# Fitting a helix and a strand to a bacterial acid protease

The binder covers a largely hydrophobic surface of this bacterial acid protease, bordered by polar loops, a short helix and an exposed strand. The starting design, an 84-residue minibinder, lays its helix across that surface and pairs one of its own strands with the target's. All structures and binding outcomes here are computed, and none has been measured in an experiment.

Target sequence: MTLRKLLESQDFKRIGLKKLLSGHYALVLKLNGKPASFILDTGASASCIGFERIDRFGLIATNTDMKATGAGASMLETHLAHDVRLELTNTLATTNDMVLFDLSHVNGALKEVGENEVDGILGGEILKHFRSVIDYGRNALYVKKSS

Starting binder: DEEFVYLPRGGGYVEVEFSKSKSPPKYQLVFTLYEDGKEIEKFTVSIDASSVSPSQLKLLSQLAEFIRLIFELLAFVRRRRRRS

A model of the two together, with the target as the first chain:
């Protein structure tokens, strides 16, 4: 019995991962009904969408009102996008408020090495919500409806 | 005063130092990228602590995790530049 057969027998749905040149993994999901690419980041406790993607995905956003100073303060300039719908599969979706973060540095680095841009970072809260299992060797993410 | 060490992929790491001062009241985050034991980049962010809520502190922690990803990618780009 393969891991895939075991997990699918337990109602997990399989999502293919793309391994980037950097060693990170990315996946495609739907964001407000449109295809979007996300970096899978188990080191992040939360998820975000690129601030540059507000118009593309029809996001409704408000400023988080944090006041920051210093050389890196622009990286802390954030907004909160409201009622964002993520569809990981045709049957598995969630609606959340999500952080908007400036992904220009991420996408600049990806472009320099010939990788496509990404639209967001998928972090631990969404992975936990869908009972995720990551099979790095098979480039697969398995997700299941939360009970 | 707290210190977090994030281990980026590819042999470098990011050190995040978090501190709080009372005069003036602020939170300070210092991000330092190390590669092969050498400091490559560092920058500091200060936030007025007099108006920061617990939810804003949680948001700050989440933002630090996203910034760690930036430094992981920067470390990877630096290694490719040195090979070319």
């Amino acid at each position: 019995m393969t891991l895939r057969k075991l997990l699918e027998s337990q109602d997990f749905k399989r999502i293919g991962l793309k391994k980037l040149l950097s060693g990170h993994y990315a996946l495609v999901l739907k964001l407000n009904g449109k295809p979007a690419s996300f970096i899978l980041d188990t080191g992040a406790s939360a998820s975000c969408i690129g601030f540059e993607r507000i118009d593309r995905f029809g996001l409704i956003a408000t400023n988080t009102d944090m006041k920051a100073t210093g050389a890196g303060a622009s990286m802390l300039e954030t907004h909160l996008a409201h009622d964002v719908r993520l569809e990981l599969t045709n049957t598995l979706a969630t609606t959340n408020d999500m952080v908007l973060f400036d992904l220009s540095h991420v996408n600049g680095a990806l472009k320099e090495v010939g990788e496509n841009e990404v639209d967001g970072i998928l972090g631990g809260e969404i992975l936990k919500h869908f009972r995720s299992v990551i099979d790095y060797g098979r480039n697969a993410l398995y997700v299941k409806k939360s009970s | 005063d707290e210190e977090f060490v994030y281990l980026p992929r590819g042999g470098g790491y990011v050190e995040v130092e978090f501190s709080k001062s009372k005069s003036p009241p602020k939170y300070q985050l210092v991000f330092t990228l190390y590669e092969d034991g050498k400091e490559i980049e560092k920058f500091t962010v200060s936030i007025d602590a007099s108006s920061v809520s617990p939810s804003q502190l949680k948001l700050l922690s989440q933002l630090a995790e996203f910034i760690r990803l930036i430094f992981e990618l920067l470390a990877f780009v630096r290694r490719r530049r040195r090979r070319s």

Every substitution is in the binder, and each variant is compared with the parent, meaning the best design up to that point.

## The helix face and its neighboring strand

Status of Q56R+E65K: predicted affinity falls below the parent's. On the binder's helix, Arg56 gains a salt bridge to target Asp65, but Lys65 loses the hydrogen bonds that glutamate makes to target Ser45, both side chain and backbone. Lysine cannot accept hydrogen bonds as a carboxylate does, which may outweigh the new charge pair.

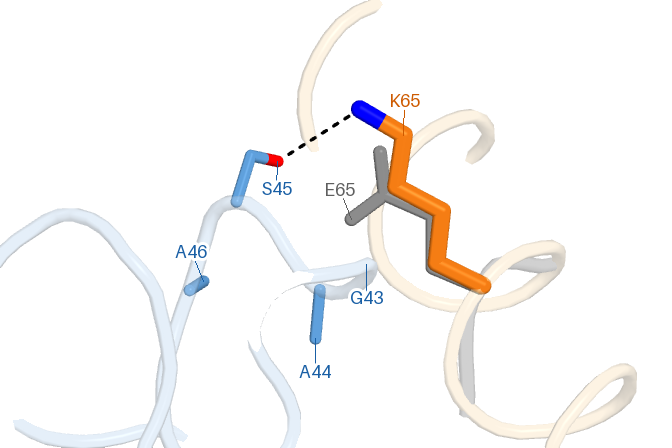
E65K beside target Gly43, Ala44, Ser45 and Ala46, with the old side chain gray, the new one orange and the target's residues blue. These views use one predicted model apiece and draw its polar contacts as dashes; a bond that most other predictions lack is treated as absent in the text.

So here's the deal with V45T+L73I: it is predicted to bind about as well as the parent. On the binder's strand, Thr45 keeps valine's packing and adds a hydrogen bond to the backbone of target Ala73. On the helix, Ile73 keeps target Val106 and trades His24 for Leu110. These similarly sized replacements are not carried forward.

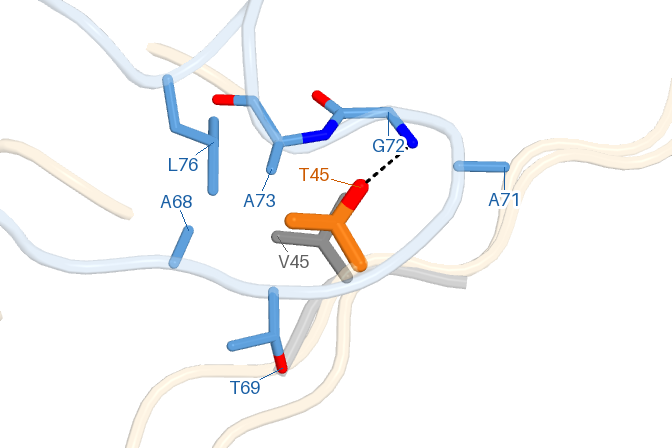
V45T with target Ala68, Thr69, Gly72, Ala73 and Leu76.

Incorporating Y13P+V77A leaves modelled affinity essentially unchanged. Binder position 13 has no steady target contact either way. Ala77, late in the helix, loses target Ala109 but still touches Glu112, so valine's extra bulk seems dispensable here. The parent stays.

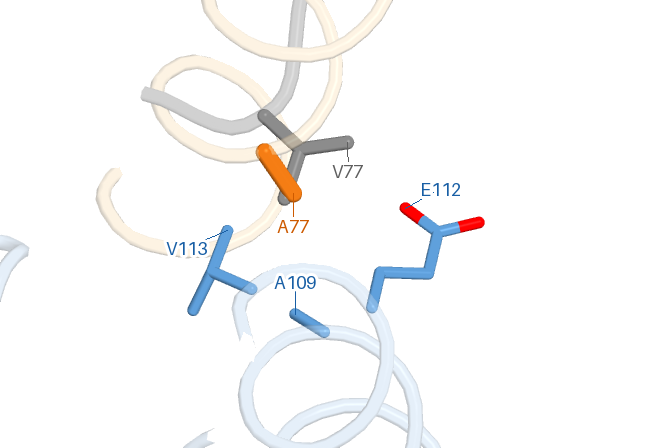
V77A near target Ala109, Glu112 and Val113.

By the model's reckoning, Q62Y+I67F is about as good a binder as the parent. Binder Tyr62 adds target Ser45 to its Ala46 contact, and binder Phe67 adds target Leu76 to Met75 and Phe101. Both rings find room, but the extra packing brings no evident gain and neither is kept.

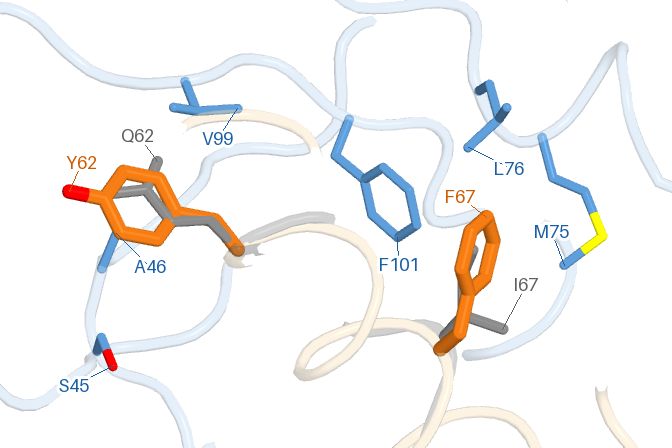
Q62Y and I67F with target Ser45, Ala46, Met75, Leu76 and Phe101.

## The middle of the helix

For R9E+L73A, predicted affinity is lower than the parent's. Binder loop residue Arg9 only grazes target Gly23, and glutamate makes no steady contact. Binder Ala73 is too short to reach target His24 and Val106 as leucine does. That lost packing is the likelier cause, though the charge reversal could contribute.

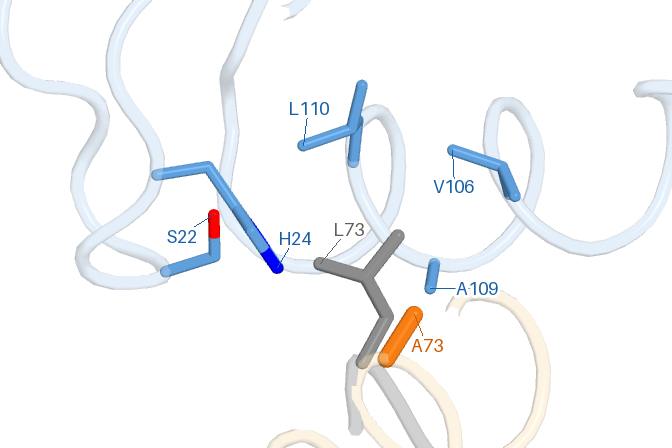
L73A facing target Ser22, His24, Val106, Ala109 and Leu110.

The F66I+R68K variant is expected to bind less well. Binder Phe66 spreads across target Ala44, Ala46, Ser47, Cys48, Phe101 and Ile121, while isoleucine retains only Cys48 and Phe101. Binder Lys68 loses arginine's salt bridge to target Asp41 and its hydrogen bond to the Gly43 backbone. Keeping the charge does not preserve the guanidinium group's reach and geometry, but either substitution could explain the drop.

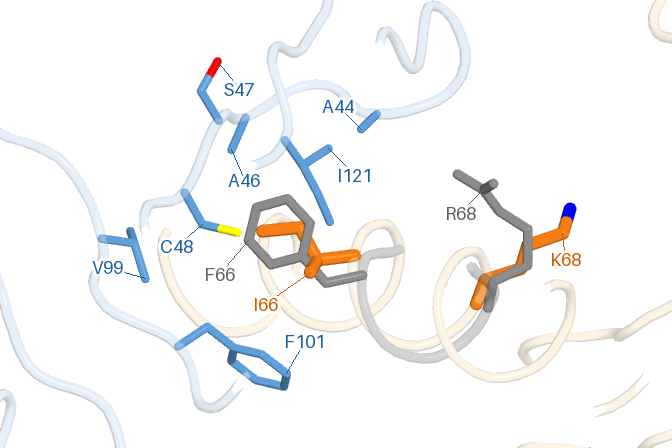
F66I and R68K with target Ala44, Ala46, Cys48, Phe101 and Ile121.

Incorporating F66Y+I67M makes little difference to computed affinity. Binder Tyr66 keeps most of phenylalanine's packing and hydrogen bonds to the backbone of target Ala46 and Ser47. Binder Met67 holds target Met75 and trades Phe101 for Leu76. The new bonds may only repay the cost of stripping water from a hydroxyl, and the parent stays.

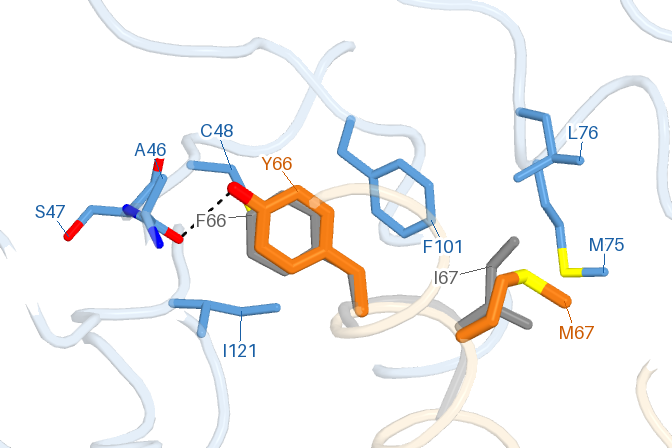
F66Y and I67M among target Ala46, Ser47, Met75, Leu76 and Phe101.

By the model's reckoning, Q62E+I67R is a far weaker binder than the parent. The contacts hardly explain it: binder Glu62 still touches target Ala46, and binder Arg67 still touches target Met75 and Phe101. A plausible cost is placing charges against nonpolar surface with no salt bridge to compensate.

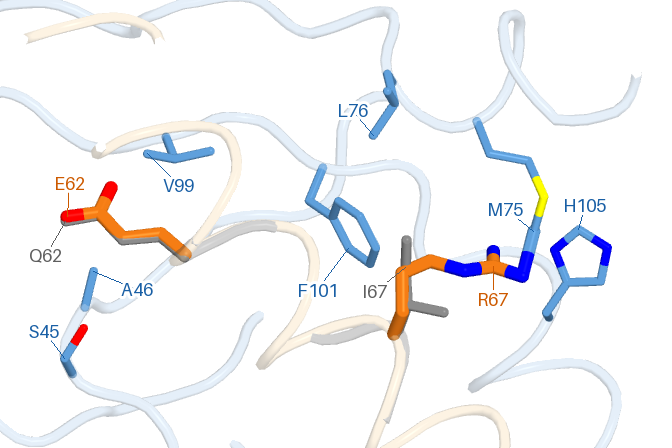
Q62E and I67R against target Ala46, Met75, Leu76 and Phe101.

## The strand pairing and the length of the helix

Status of K42R+I47L+Q56N+R80W: predicted affinity improves, and this variant becomes the parent. The strand pairing shifts, with binder Arg42 taking over the backbone hydrogen bond to target Ala71 and binder Thr44 moving to target Thr69. Binder Leu47 leaves target Ala68 for Met66, which binder Asn56 also packs against.

Near the helix's end, Trp80 keeps arginine's contact with target Val113 and adds Leu21. A broad ring suits those aliphatic side chains, but no substitution can be credited separately.

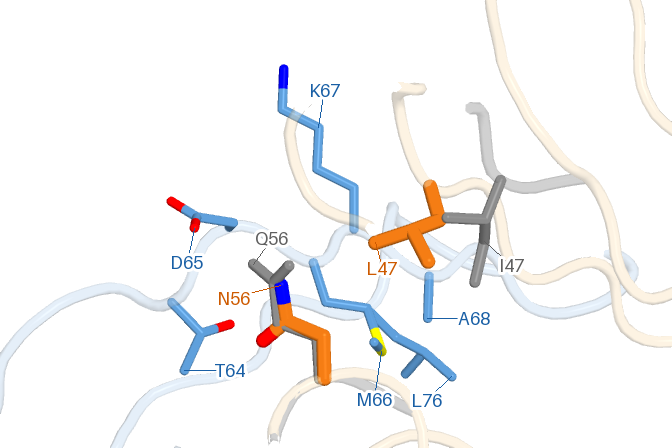
I47L and Q56N beside target Thr64, Asp65, Met66, Lys67 and Ala68.

With L59I+L63A+E65M+F66Y, the prediction is weaker binding, and the binder shifts on the target. Binder Ile59 loses target Met66 and Val99, while binder Ala63 gives up target Thr78 and Phe101 for Leu76. Binder Met65 cannot maintain the hydrogen bonds to target Ser45. Tyr66 bonds to the target backbone as it did when tolerated earlier, so suspicion falls on the other substitutions.

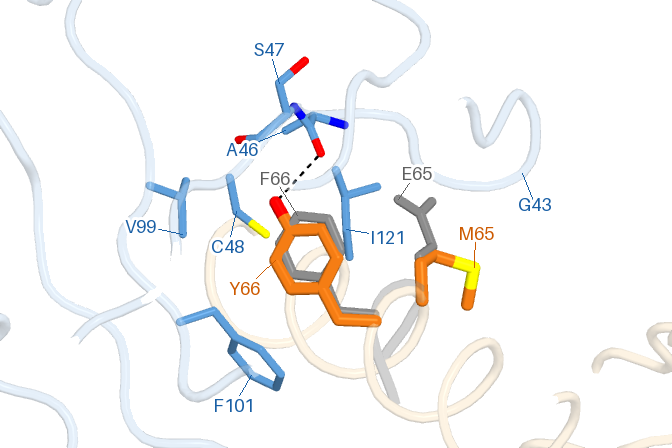
F66Y and E65M with target Gly43, Ala46, Ser47, Cys48 and Phe101.

Incorporating L47Y+N56H+E65H+R81K reduces predicted affinity. Binder Tyr47 keeps target Met66, binder His56 adds a hydrogen bond to target Asp65, and binder Lys81 preserves the salt bridge to target Glu112. The clearest loss is at binder position 65, where histidine bonds to the target Gly43 backbone and abandons Ser45. Losing that anchor again accompanies a decline, though never in isolation.

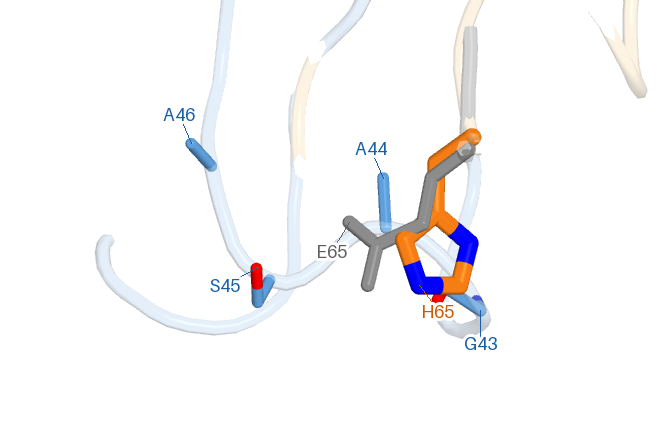
E65H beside target Gly43, Ala44, Ser45 and Ala46.

## Helix positions 66 to 73

The model rates S51A+F66M+L69Y+L73F a weaker binder than the parent. Binder Ala51, in a loop, loses serine's hydrogen bond to the backbone of target Asp65. Binder Met66 keeps much of phenylalanine's packing, and binder Phe73 adds target Ile39 and Leu110. Binder Tyr69, however, trades target His24 and Ile39 for Asp41. Neighboring rings at 69 and 73 may compete for space, although the cause is unresolved.

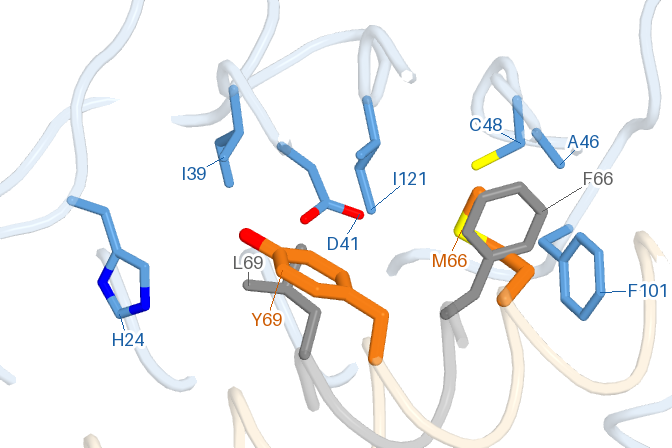
F66M and L69Y with target His24, Ile39, Asp41, Phe101 and Ile121.

Status of F66L+L73Y: predicted affinity rises, and both substitutions pass into the new parent. Binder Tyr73 keeps leucine's contacts with target His24 and Val106, extends to Ile39, Ala109 and Leu110, and hydrogen bonds to Ser22 and His24. Tyrosine suits such a nonpolar pocket with a polar rim. Binder Leu66 retains only target Phe101, so the gain probably comes from position 73, and broad packing at 66 appears optional.

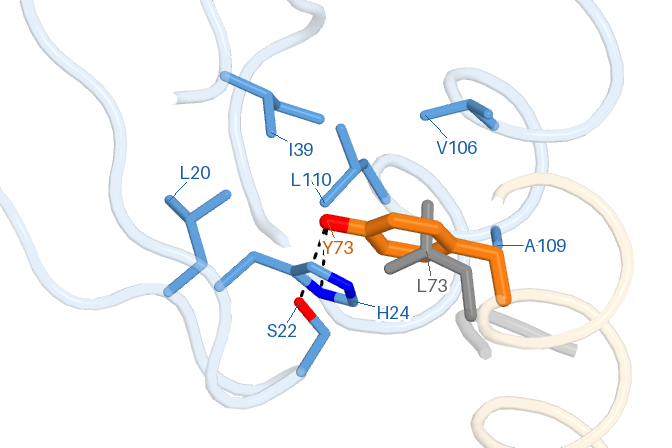
L73Y among target Ser22, His24, Ile39, Val106, Ala109 and Leu110.

## The paired strand and its helix partners

So here's the deal with V45L+S46T: it is predicted to bind worse than the parent. Binder Leu45 touches target Ala68 just as valine does, and binder Thr46 gains a backbone hydrogen bond with target Lys67. Elsewhere, binder Phe43 loses target Ala68 and binder Gln62 loses target Phe101. The local contacts offer no clear explanation, though leucine generally favors strands less than valine does.

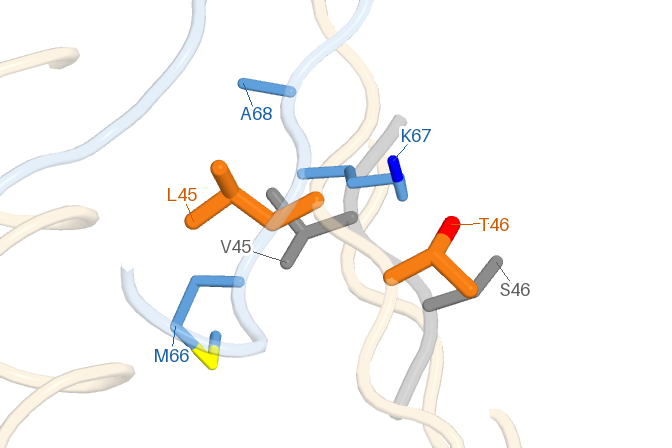
V45L and S46T alongside target Met66, Lys67 and Ala68.

Incorporating F43I+V77A lowers computed affinity. On the binder's strand, Phe43 spans target Ala68, Gly70 and Leu76, whereas isoleucine reaches only Leu76. Binder Ala77 keeps target Ala109 and loses Glu112. Since V77A was tolerated in an earlier background, the likelier problem is losing a flat ring that can lie over small target residues.

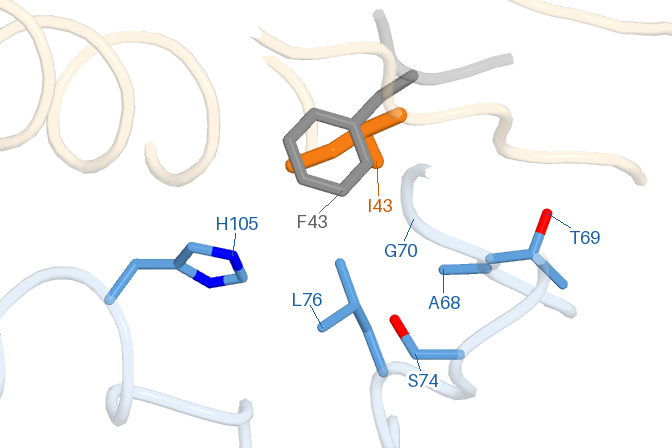
F43I beside target Ala68, Thr69, Gly70 and Leu76.

By the model's reckoning, Y6E+V45L+Q62E+Y73I is a far weaker binder. Binder position 6 has no steady contact before or after, binder Leu45 still touches target Ala68, and binder Glu62 keeps target Ala46 but loses Phe101. Binder Ile73 retains only target Val106 and Leu110, giving up tyrosine's hydrogen bonds. That loss probably matters, but V45L and Q62E have each appeared in other variants predicted to be weaker.

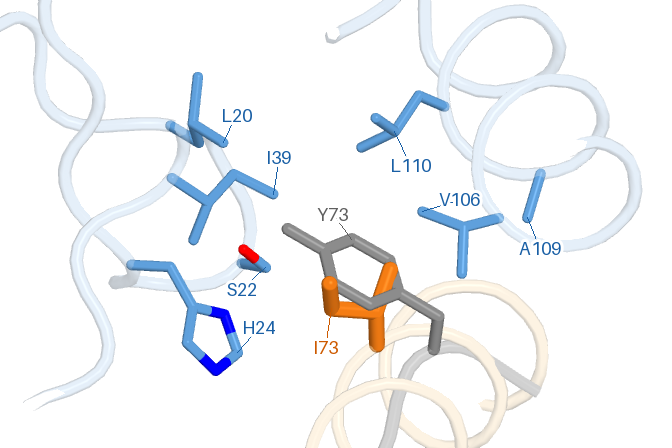
Y73I with target Ser22, His24, Ile39, Val106 and Leu110.

For F43I+Y73I, predicted affinity falls far below the parent's. Binder Ile43 only brushes target Thr69 and Gly70, while binder Ile73 again loses target Ser22, His24, Ile39 and Ala109. The drop is larger than with F43I+V77A, which points to Tyr73. Isoleucine seemed an adequate substitute for leucine there, but apparently cannot replace tyrosine's reach and hydroxyl.

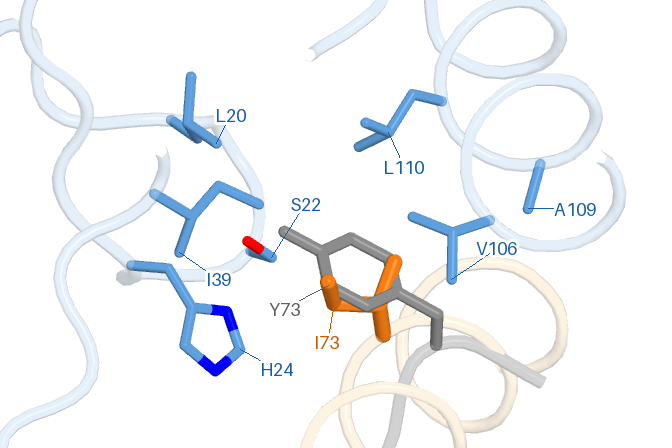
Y73I facing target Ser22, His24, Val106, Ala109 and Leu110.

## What the predictions favor on this surface

The best design overall carries K42R+I47L+Q56N+F66L+L73Y+R80W. It is predicted to bind far better than the start, and its modelled interface is confident.

Final binder: DEEFVYLPRGGGYVEVEFSKSKSPPKYQLVFTLYEDGKEIERFTVSLDASSVSPSNLKLLSQLAELIRLIFEYLAFVRRWRRRS

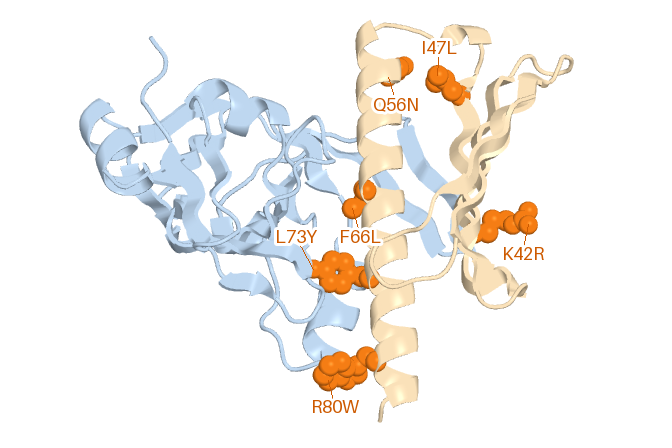
The whole final complex, with the target pale blue, the binder pale orange and side chains that differ from the start as orange spheres.

The predictions most clearly favor tyrosine at binder position 73, packing near target Ile39, Val106 and Leu110 while hydrogen bonding to Ser22 and His24. They also favor keeping binder Glu65 against target Ser45 and binder Arg68 against target Asp41, although neither was changed alone.

Around those anchors, the favored helix face is hydrophobic: leucines at binder positions 59, 63 and 69, an uncharged side chain at 67, and Phe76 and Trp80 over target Leu21 and Val113. Binder position 66 can accommodate leucine, phenylalanine or tyrosine, depending on background. On the binder's strand, the predictions favor backbone pairing with target Thr69 and Ala71, a ring at 43 and a compact, beta-branched residue at 45.

They argue against charges at binder positions 62 and 67, against shrinking 43, 63 or 73, and against giving up the polar anchors for extra contacts elsewhere.